Scientist: The target is an acyl carrier protein from Myxococcia.

Target sequence: MSRAEILGRIQLMMKELFELDSVRVQPDARLVEDLELDSLDAIDLAVKVEETTGLAFDEARIRELRTVDDVIVAIEGIVSAQGLPALRSLAPAQTDR

Starting minibinder: PEESEEERRRREERKRRRREFIARESPELEDFIRDWARGDPDPSDAIIRLIKEALRRYRRESR

Structure prediction before any mutation:
Amino acid sequence: MSRAEILGRIQLMMKELFELDSVRVQPDARLVEDLELDSLDAIDLAVKVEETTGLAFDEARIRELRTVDDVIVAIEGIVSAQGLPALRSLAPAQTDR
Amino acid sequence: PEESEEERRRREERKRRRREFIARESPELEDFIRDWARGDPDPSDAIIRLIKEALRRYRRESR
């Protein structure tokens, strides 16, 4: 799964959770300074990722998030550790039918 | 286009409601939210786990 695909999924999550326009959600955007998100928002995003993917997003990783790129890297690392089947959970509810 | 004042106000109100929900979940979270509001400290792993649990409930209840 490419970084562009991951970015697109993050943009949808941030639009749903925070009402942020996707044009603002770019890899270089800083979560706090540019997007006006706080540390609770970062945790909320992580919970959304866990709910939609089934991936474990551990607390140390969450604490390290500063930019959208950090979220991309974290998801890339989780995918690497847990394998490609977990990524199909990012699709809508019907993925294997 | 650019975010309107109404959109910003709605986003800030949503954040406030979420904070209030989290603070009610336990004395540990109430203390954390109080300290966080003063300086936004990095939460511990234990606090993050409690916040995750609270947010899962919050999202179920508020959709």

Every structure and binding effect we discuss is a computational prediction, not a measurement.

How does the variant with binder substitutions R14L and K15F bind compared with the starting design?

Colleague: It is predicted to bind more weakly, so the starting design remains the current lead. In helix 1, L14 gives up a salt bridge to target E19. F15 rests against target D41 but loses lysine's salt bridge to it and a hydrogen bond to the target E36 backbone. Either substitution could be responsible.

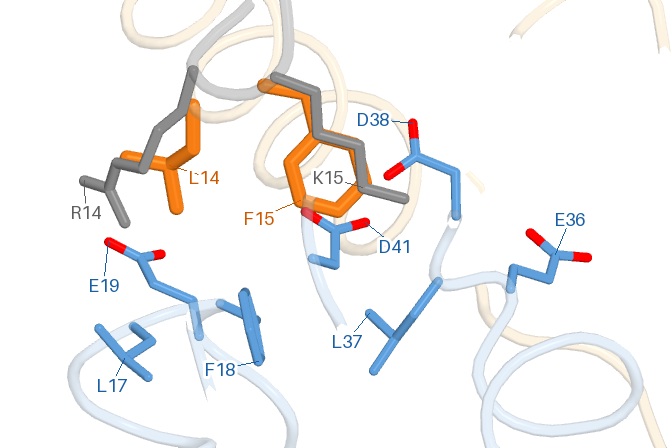
K15F and R14L near target E19, E36 and D41, with old side chains gray, new ones orange and target residues blue. In every panel, a dashed line is a polar contact in that particular model; the text follows the consensus of the predictions, so the two can differ.

Scientist: Would E3L, R19E, I48R and R59L together mature affinity?

Colleague: No, predicted affinity erodes sharply. In helix 3, R48 loses isoleucine's contact with target I43, while L59 trades salt bridges to target D44 and E51 for contact with target L17. Binder W36 also comes away from the target. Both hydrophobic fit and charge pairing seem to suffer.

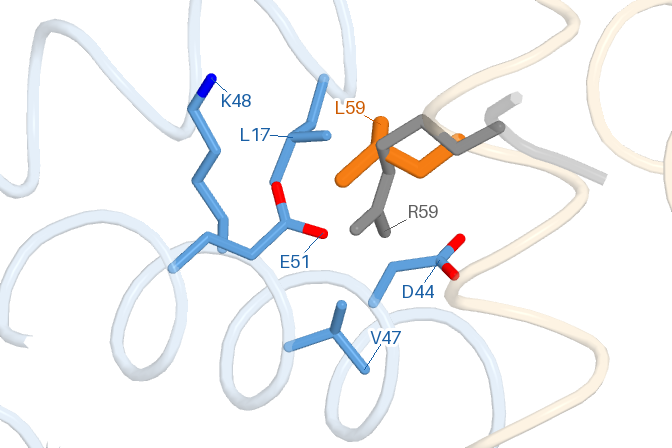
R59L with target L17, D44 and E51.

Scientist: Do E7N and K52H favour or disfavour binding?

Colleague: They disfavour it in the prediction. Binder position 7 only grazes target E19 either way. But K52, in helix 3, pairs with target E50 and E59, lies against target V47 and I62, and hydrogen-bonds to the target F57 backbone. Histidine touches just target I43, probably being too short and too weakly charged to replace it.

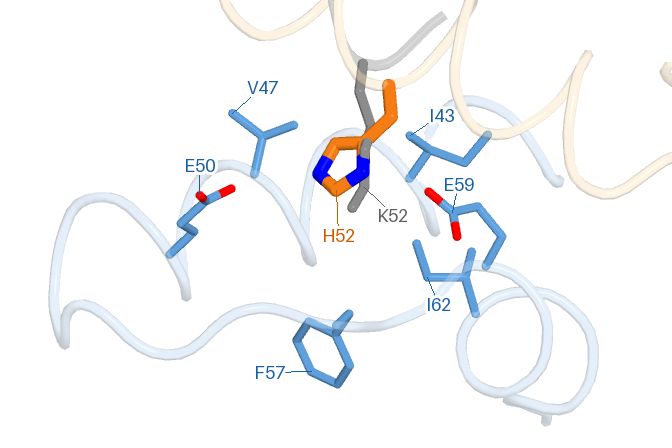
K52H among target I43, V47, E50, F57, E59 and I62.

Scientist: How does the I48N, I51M variant compare with the current lead?

Colleague: Its modelled binding is much weaker. In helix 3, N48 loses target I43 and M51 loses target L40. That hydrophobic patch appears to suit the isoleucines better, though their contributions cannot be separated here.

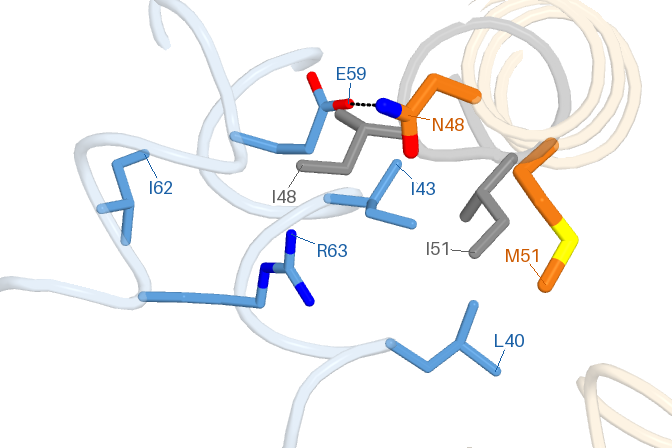
I48N and I51M beside target L40, I43 and E59.

Scientist: Would E7T with R19N count as affinity-maturing?

Colleague: Yes, predicted affinity improves, and this becomes the current lead. These helix 1 positions only brush target E19 and L40 respectively, before and after, so their own contacts don't explain it. Nearby, binder R10 gains contact with target E19, and binder R11 settles against target F18 and hydrogen-bonds to its backbone. The benefit may be indirect.

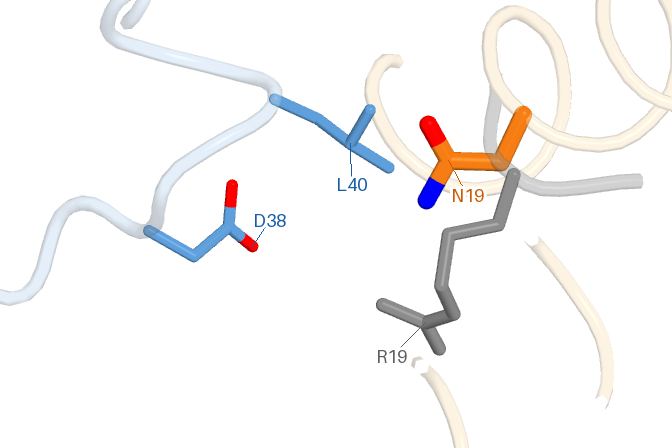
R19N near target D38 and L40.

Scientist: On that background, do N19D, R49E, L55T and R59F favour binding?

Colleague: They are predicted to disfavour it strongly. In helix 3, E49 replaces a salt bridge to target E59 with a like-charge encounter, and T55 loses target I43. F59 finds new packing but forfeits salt bridges to target D44 and E51. Binder position 19 stays peripheral. A more negative binder plausibly suits this acidic surface poorly.

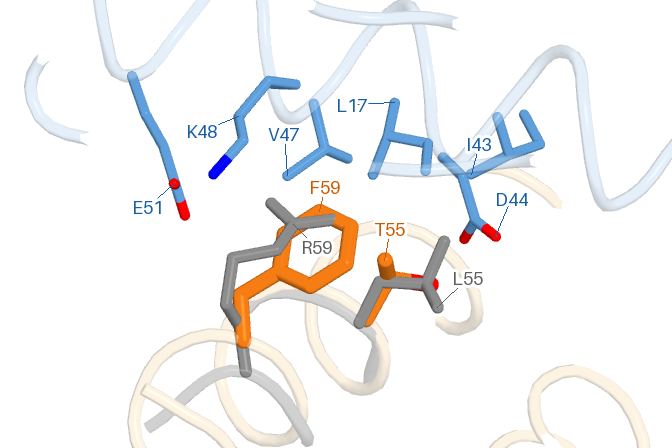
R59F and L55T with target I43, D44, V47 and E51.

Scientist: Describe how the variant with T7N, K15Y, W36Y and L55F binds.

Colleague: Far more weakly than the current lead, by prediction. Y15 gains hydrogen bonds but loses salt bridges to target D38 and D41. In helix 2, Y36 lacks tryptophan's hydrogen bond to target S39, and binder F55 loses target V47. Binder R11 also lets go of target F18. No single cause stands out.

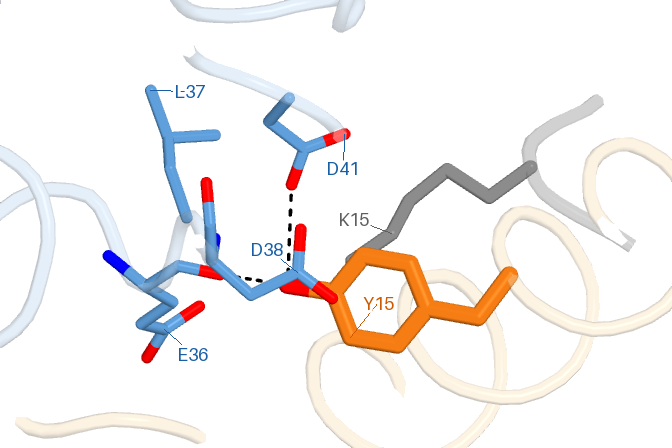
K15Y beside target E36, D38 and D41.

Scientist: Is the combination of R18L, F32V, D45E and R49K affinity-maturing?

Colleague: No, computed affinity falls steeply. In helix 1, L18 still meets target L40 but cannot form arginine's salt bridges to target D41 and D44. Even the charge-preserving substitutions cost salt bridges: binder E45 loses target R63, and binder K49 merely rests against target E59. Binder position 32 has little contact to lose.

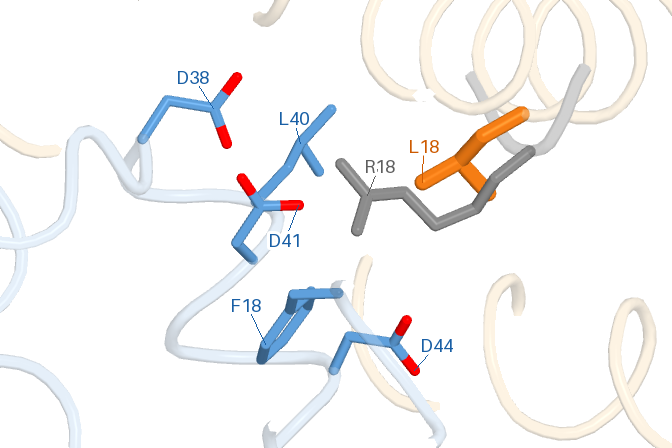
R18L with target L40, D41 and D44.

Scientist: Do T7N, R10Q, R18F and R56E help or hinder binding?

Colleague: They are expected to hinder it greatly. Binder Q10 loses target E19, and binder F18 keeps only target L40. In helix 3, E56 puts a negative charge beside target E50, formerly a salt-bridge partner. Other helix 1 arginines take up target D41 and D44, apparently without compensating.

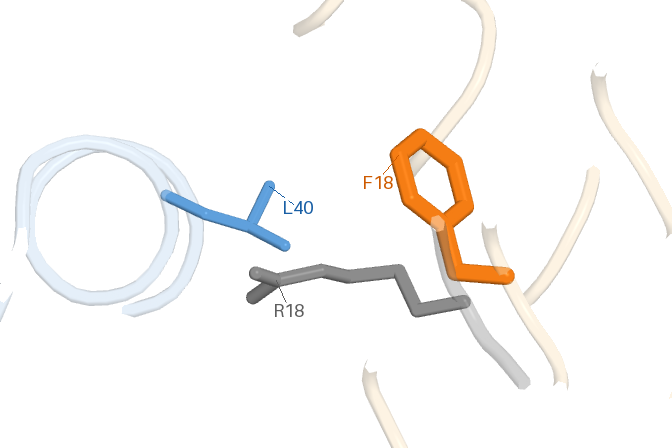
R18F near target L40, with the old binder laid onto the new pose.

Scientist: How does the variant with E2P, R14L, P41A and D45L compare?

Colleague: It is predicted to bind more tightly and becomes the current lead. In helix 3, L45 gives up a salt bridge to target R63 but lies against target E59 and A60. Removing an acid beside target E59 may help. Binder L14 exchanges a hydrogen bond to the target E16 backbone for packing against target E19, while binder loop positions 2 and 41 make no lasting contact. None can take sole credit, and R14L also appears in the unfavourable first step.

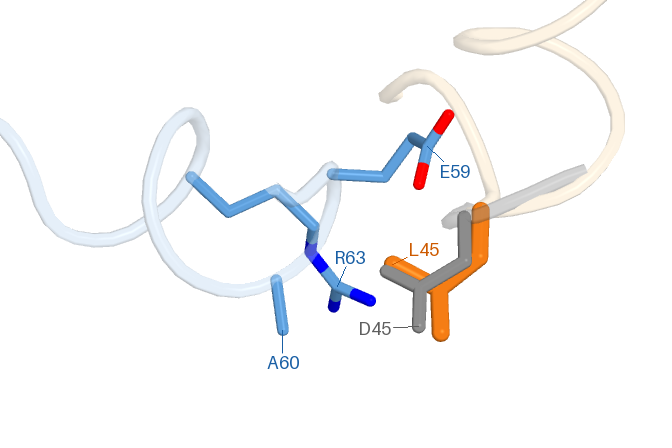
D45L beside target E59, A60 and R63.

Scientist: From there, would K15R and W36V mature affinity?

Colleague: No, predicted affinity stays about flat, so neither is kept. Binder R15 holds the salt bridge to target D41 and adds one to target D38. Binder V36 still meets target D38 and L40, without the hydrogen bond to target S39. Both may be tolerated, or their effects may cancel.

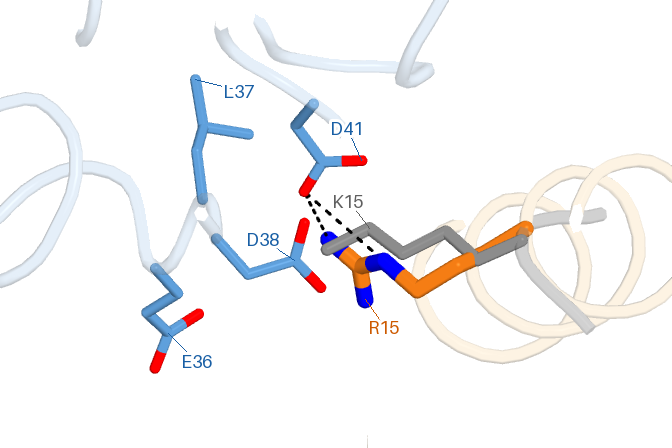
K15R near target D38 and D41.

Scientist: Does I33V with I51T favour or disfavour binding?

Colleague: The pair disfavours modelled binding. Position 33, in helix 2, loses only a glancing touch with target L40. Binder T51 retains target I43 but loses target L40, suggesting that a smaller, polar side chain covers the patch less well.

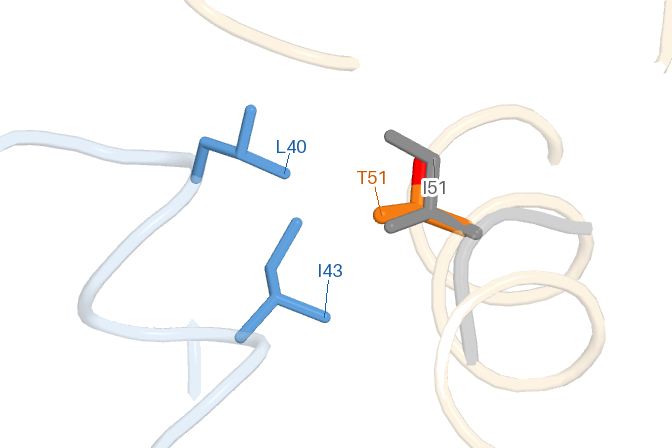
I51T with target L40 and I43.

Scientist: How does the P1K, R18M variant bind relative to the current lead?

Colleague: Much more weakly, the prediction says. Binder position 1 has no stable contact either way, which points to R18M. Arginine lies along target L40 and pairs with target D41 and D44, whereas methionine scarcely reaches them. A long side chain without the charge seems insufficient.

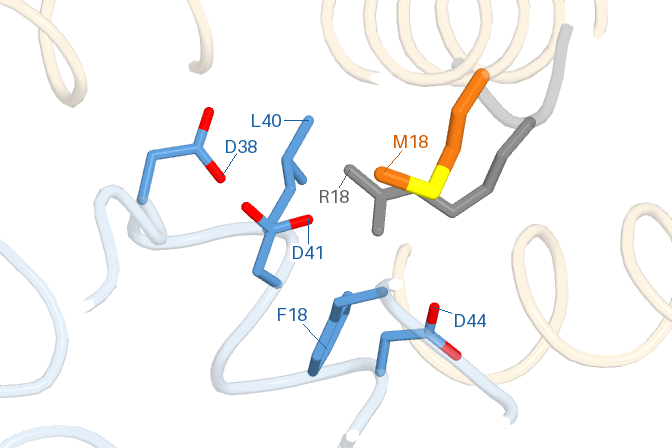
R18M beside target L40, D41 and D44.

Scientist: Would L14Y, K15E, I48T and R60Y be an affinity-maturing step?

Colleague: No, expected affinity drops a long way. Binder Y14 leaves target E19 to hydrogen-bond with target D44, while binder E15 brings a like charge up to target D41. Binder T48 gains target I62 but loses target R63, and binder position 60 stays out of contact. Repulsion at E15 is one plausible contributor.

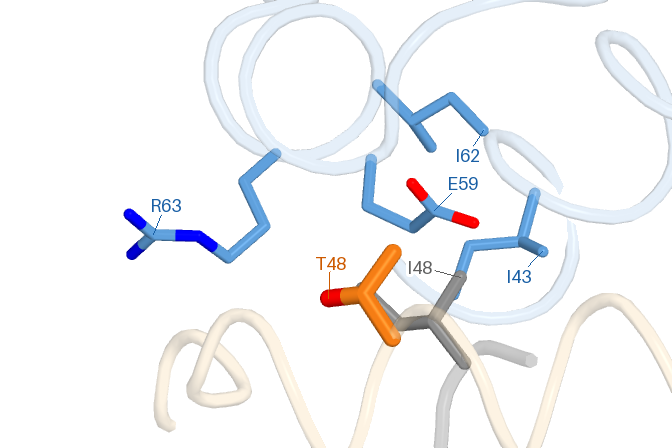
I48T among target I43, E59, I62 and R63.

Scientist: Comment on whether E3M, L14K, P43K and R63Y favour binding.

Colleague: They are predicted to disfavour it. Binder K14 gains a salt bridge to target E19. In the binder's loops, however, M3 loses a salt bridge to target R24, K43 loosens proline's contact with target S39, and Y63 finds no partner. Those losses may outweigh the new pairing.

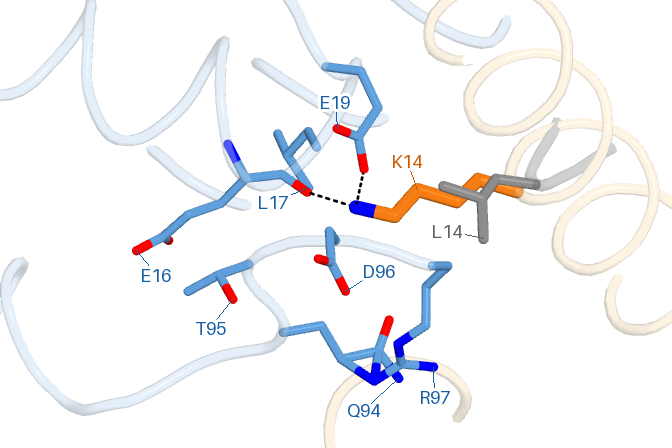
L14K near target E16, L17 and E19.

Scientist: How does the variant carrying L14W, I33H, L45F and R60T bind?

Colleague: Its computed binding is weaker than the current lead's. Binder W14 shifts from target E19 to F18, and binder F45 adds target R63, while H33 and T60 stay off the target. Binder R10 and P43 lose their packing against target E19 and S39 respectively. The contacts offer no clear explanation.

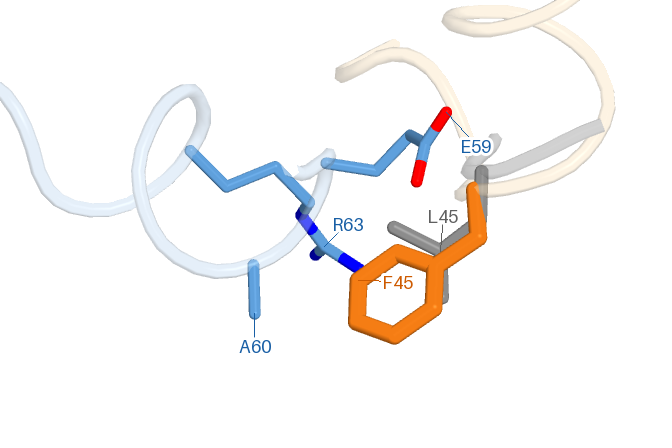
L45F with target E59, A60 and R63.

Scientist: Do W36H and A41P mature affinity?

Colleague: No, modelled affinity is about level, and the current lead stays. Binder H36 keeps target L40 and hydrogen-bonds to target D38 in place of S39. In the binder loop, P41 only skims target S39. Tryptophan again looks replaceable.

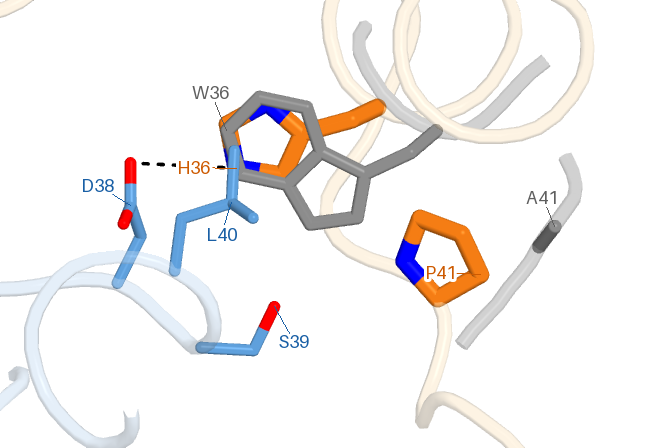
W36H and A41P beside target D38, S39 and L40.

Scientist: Are I48A, I51L, K52T and R59V favourable or unfavourable?

Colleague: Strongly unfavourable for predicted binding. No reliable bound arrangement emerges, so the new contacts are unknown. The original helix 3 residues cover target L40 and I43 and pair with target D44, E50 and E59. Changing them together probably removes too much support.

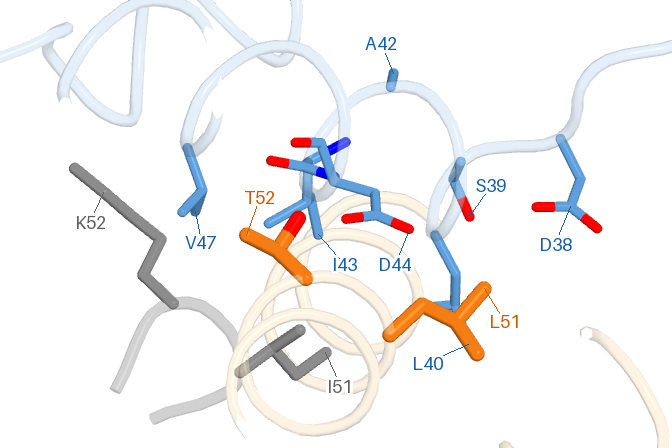
K52T and I51L near target L40, I43 and V47, with the variant laid onto the earlier design's pose.

Scientist: How does the W36R, K52T variant compare with the current lead?

Colleague: It is predicted to bind more weakly and is not kept. Binder R36 preserves tryptophan's contacts and adds a salt bridge to target D38. Binder T52 retains only target V47, losing target E50, F57, E59 and I62, so it is the likelier cause.

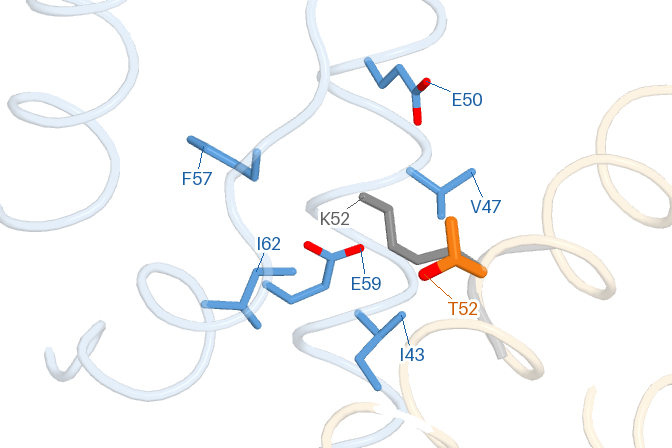
K52T among target V47, E50, F57, E59 and I62.

Scientist: Which design is best overall?

Colleague: The one carrying E7T and R19N, followed by E2P, R14L, P41A and D45L. It is predicted to bind far better than the start, and its interface is modelled with confidence.

Final sequence: PPESEETRRRREELKRRRNEFIARESPELEDFIRDWARGDADPSLAIIRLIKEALRRYRRESR

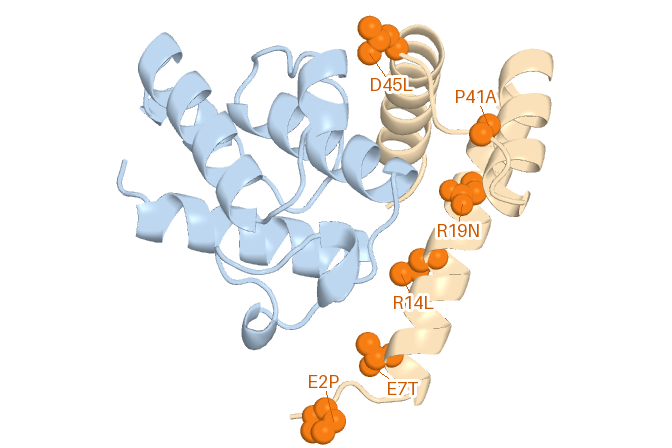
The whole final complex, with the target pale blue, the binder pale orange and side chains that differ from the start as orange spheres.

Scientist: What does this target want from a binder?

Colleague: The predictions favour long, positive side chains around a hydrophobic centre. The clearest cases are binder R18, pairing with target D41 and D44, and binder K52, reaching across target V47 and I62 to target E50 and E59. Binder position 15 appears to suit lysine or arginine beside target D41. Binder R49, R56 and R59 also pair with target acids, though they are only ever changed alongside several other residues.

At the centre, the predictions favour binder I48, I51 and L55 over the patch formed by target L40 and I43. Leucines at binder positions 14 and 45 belong to the best combination, without individual proof. Binder position 36 is more permissive: variants with valine or histidine keep contact with target L40 and come out about level.

They argue against neutralising binder R18, shortening binder K52, making the central isoleucines smaller or polar, and placing acids opposite target D41, E50 or E59.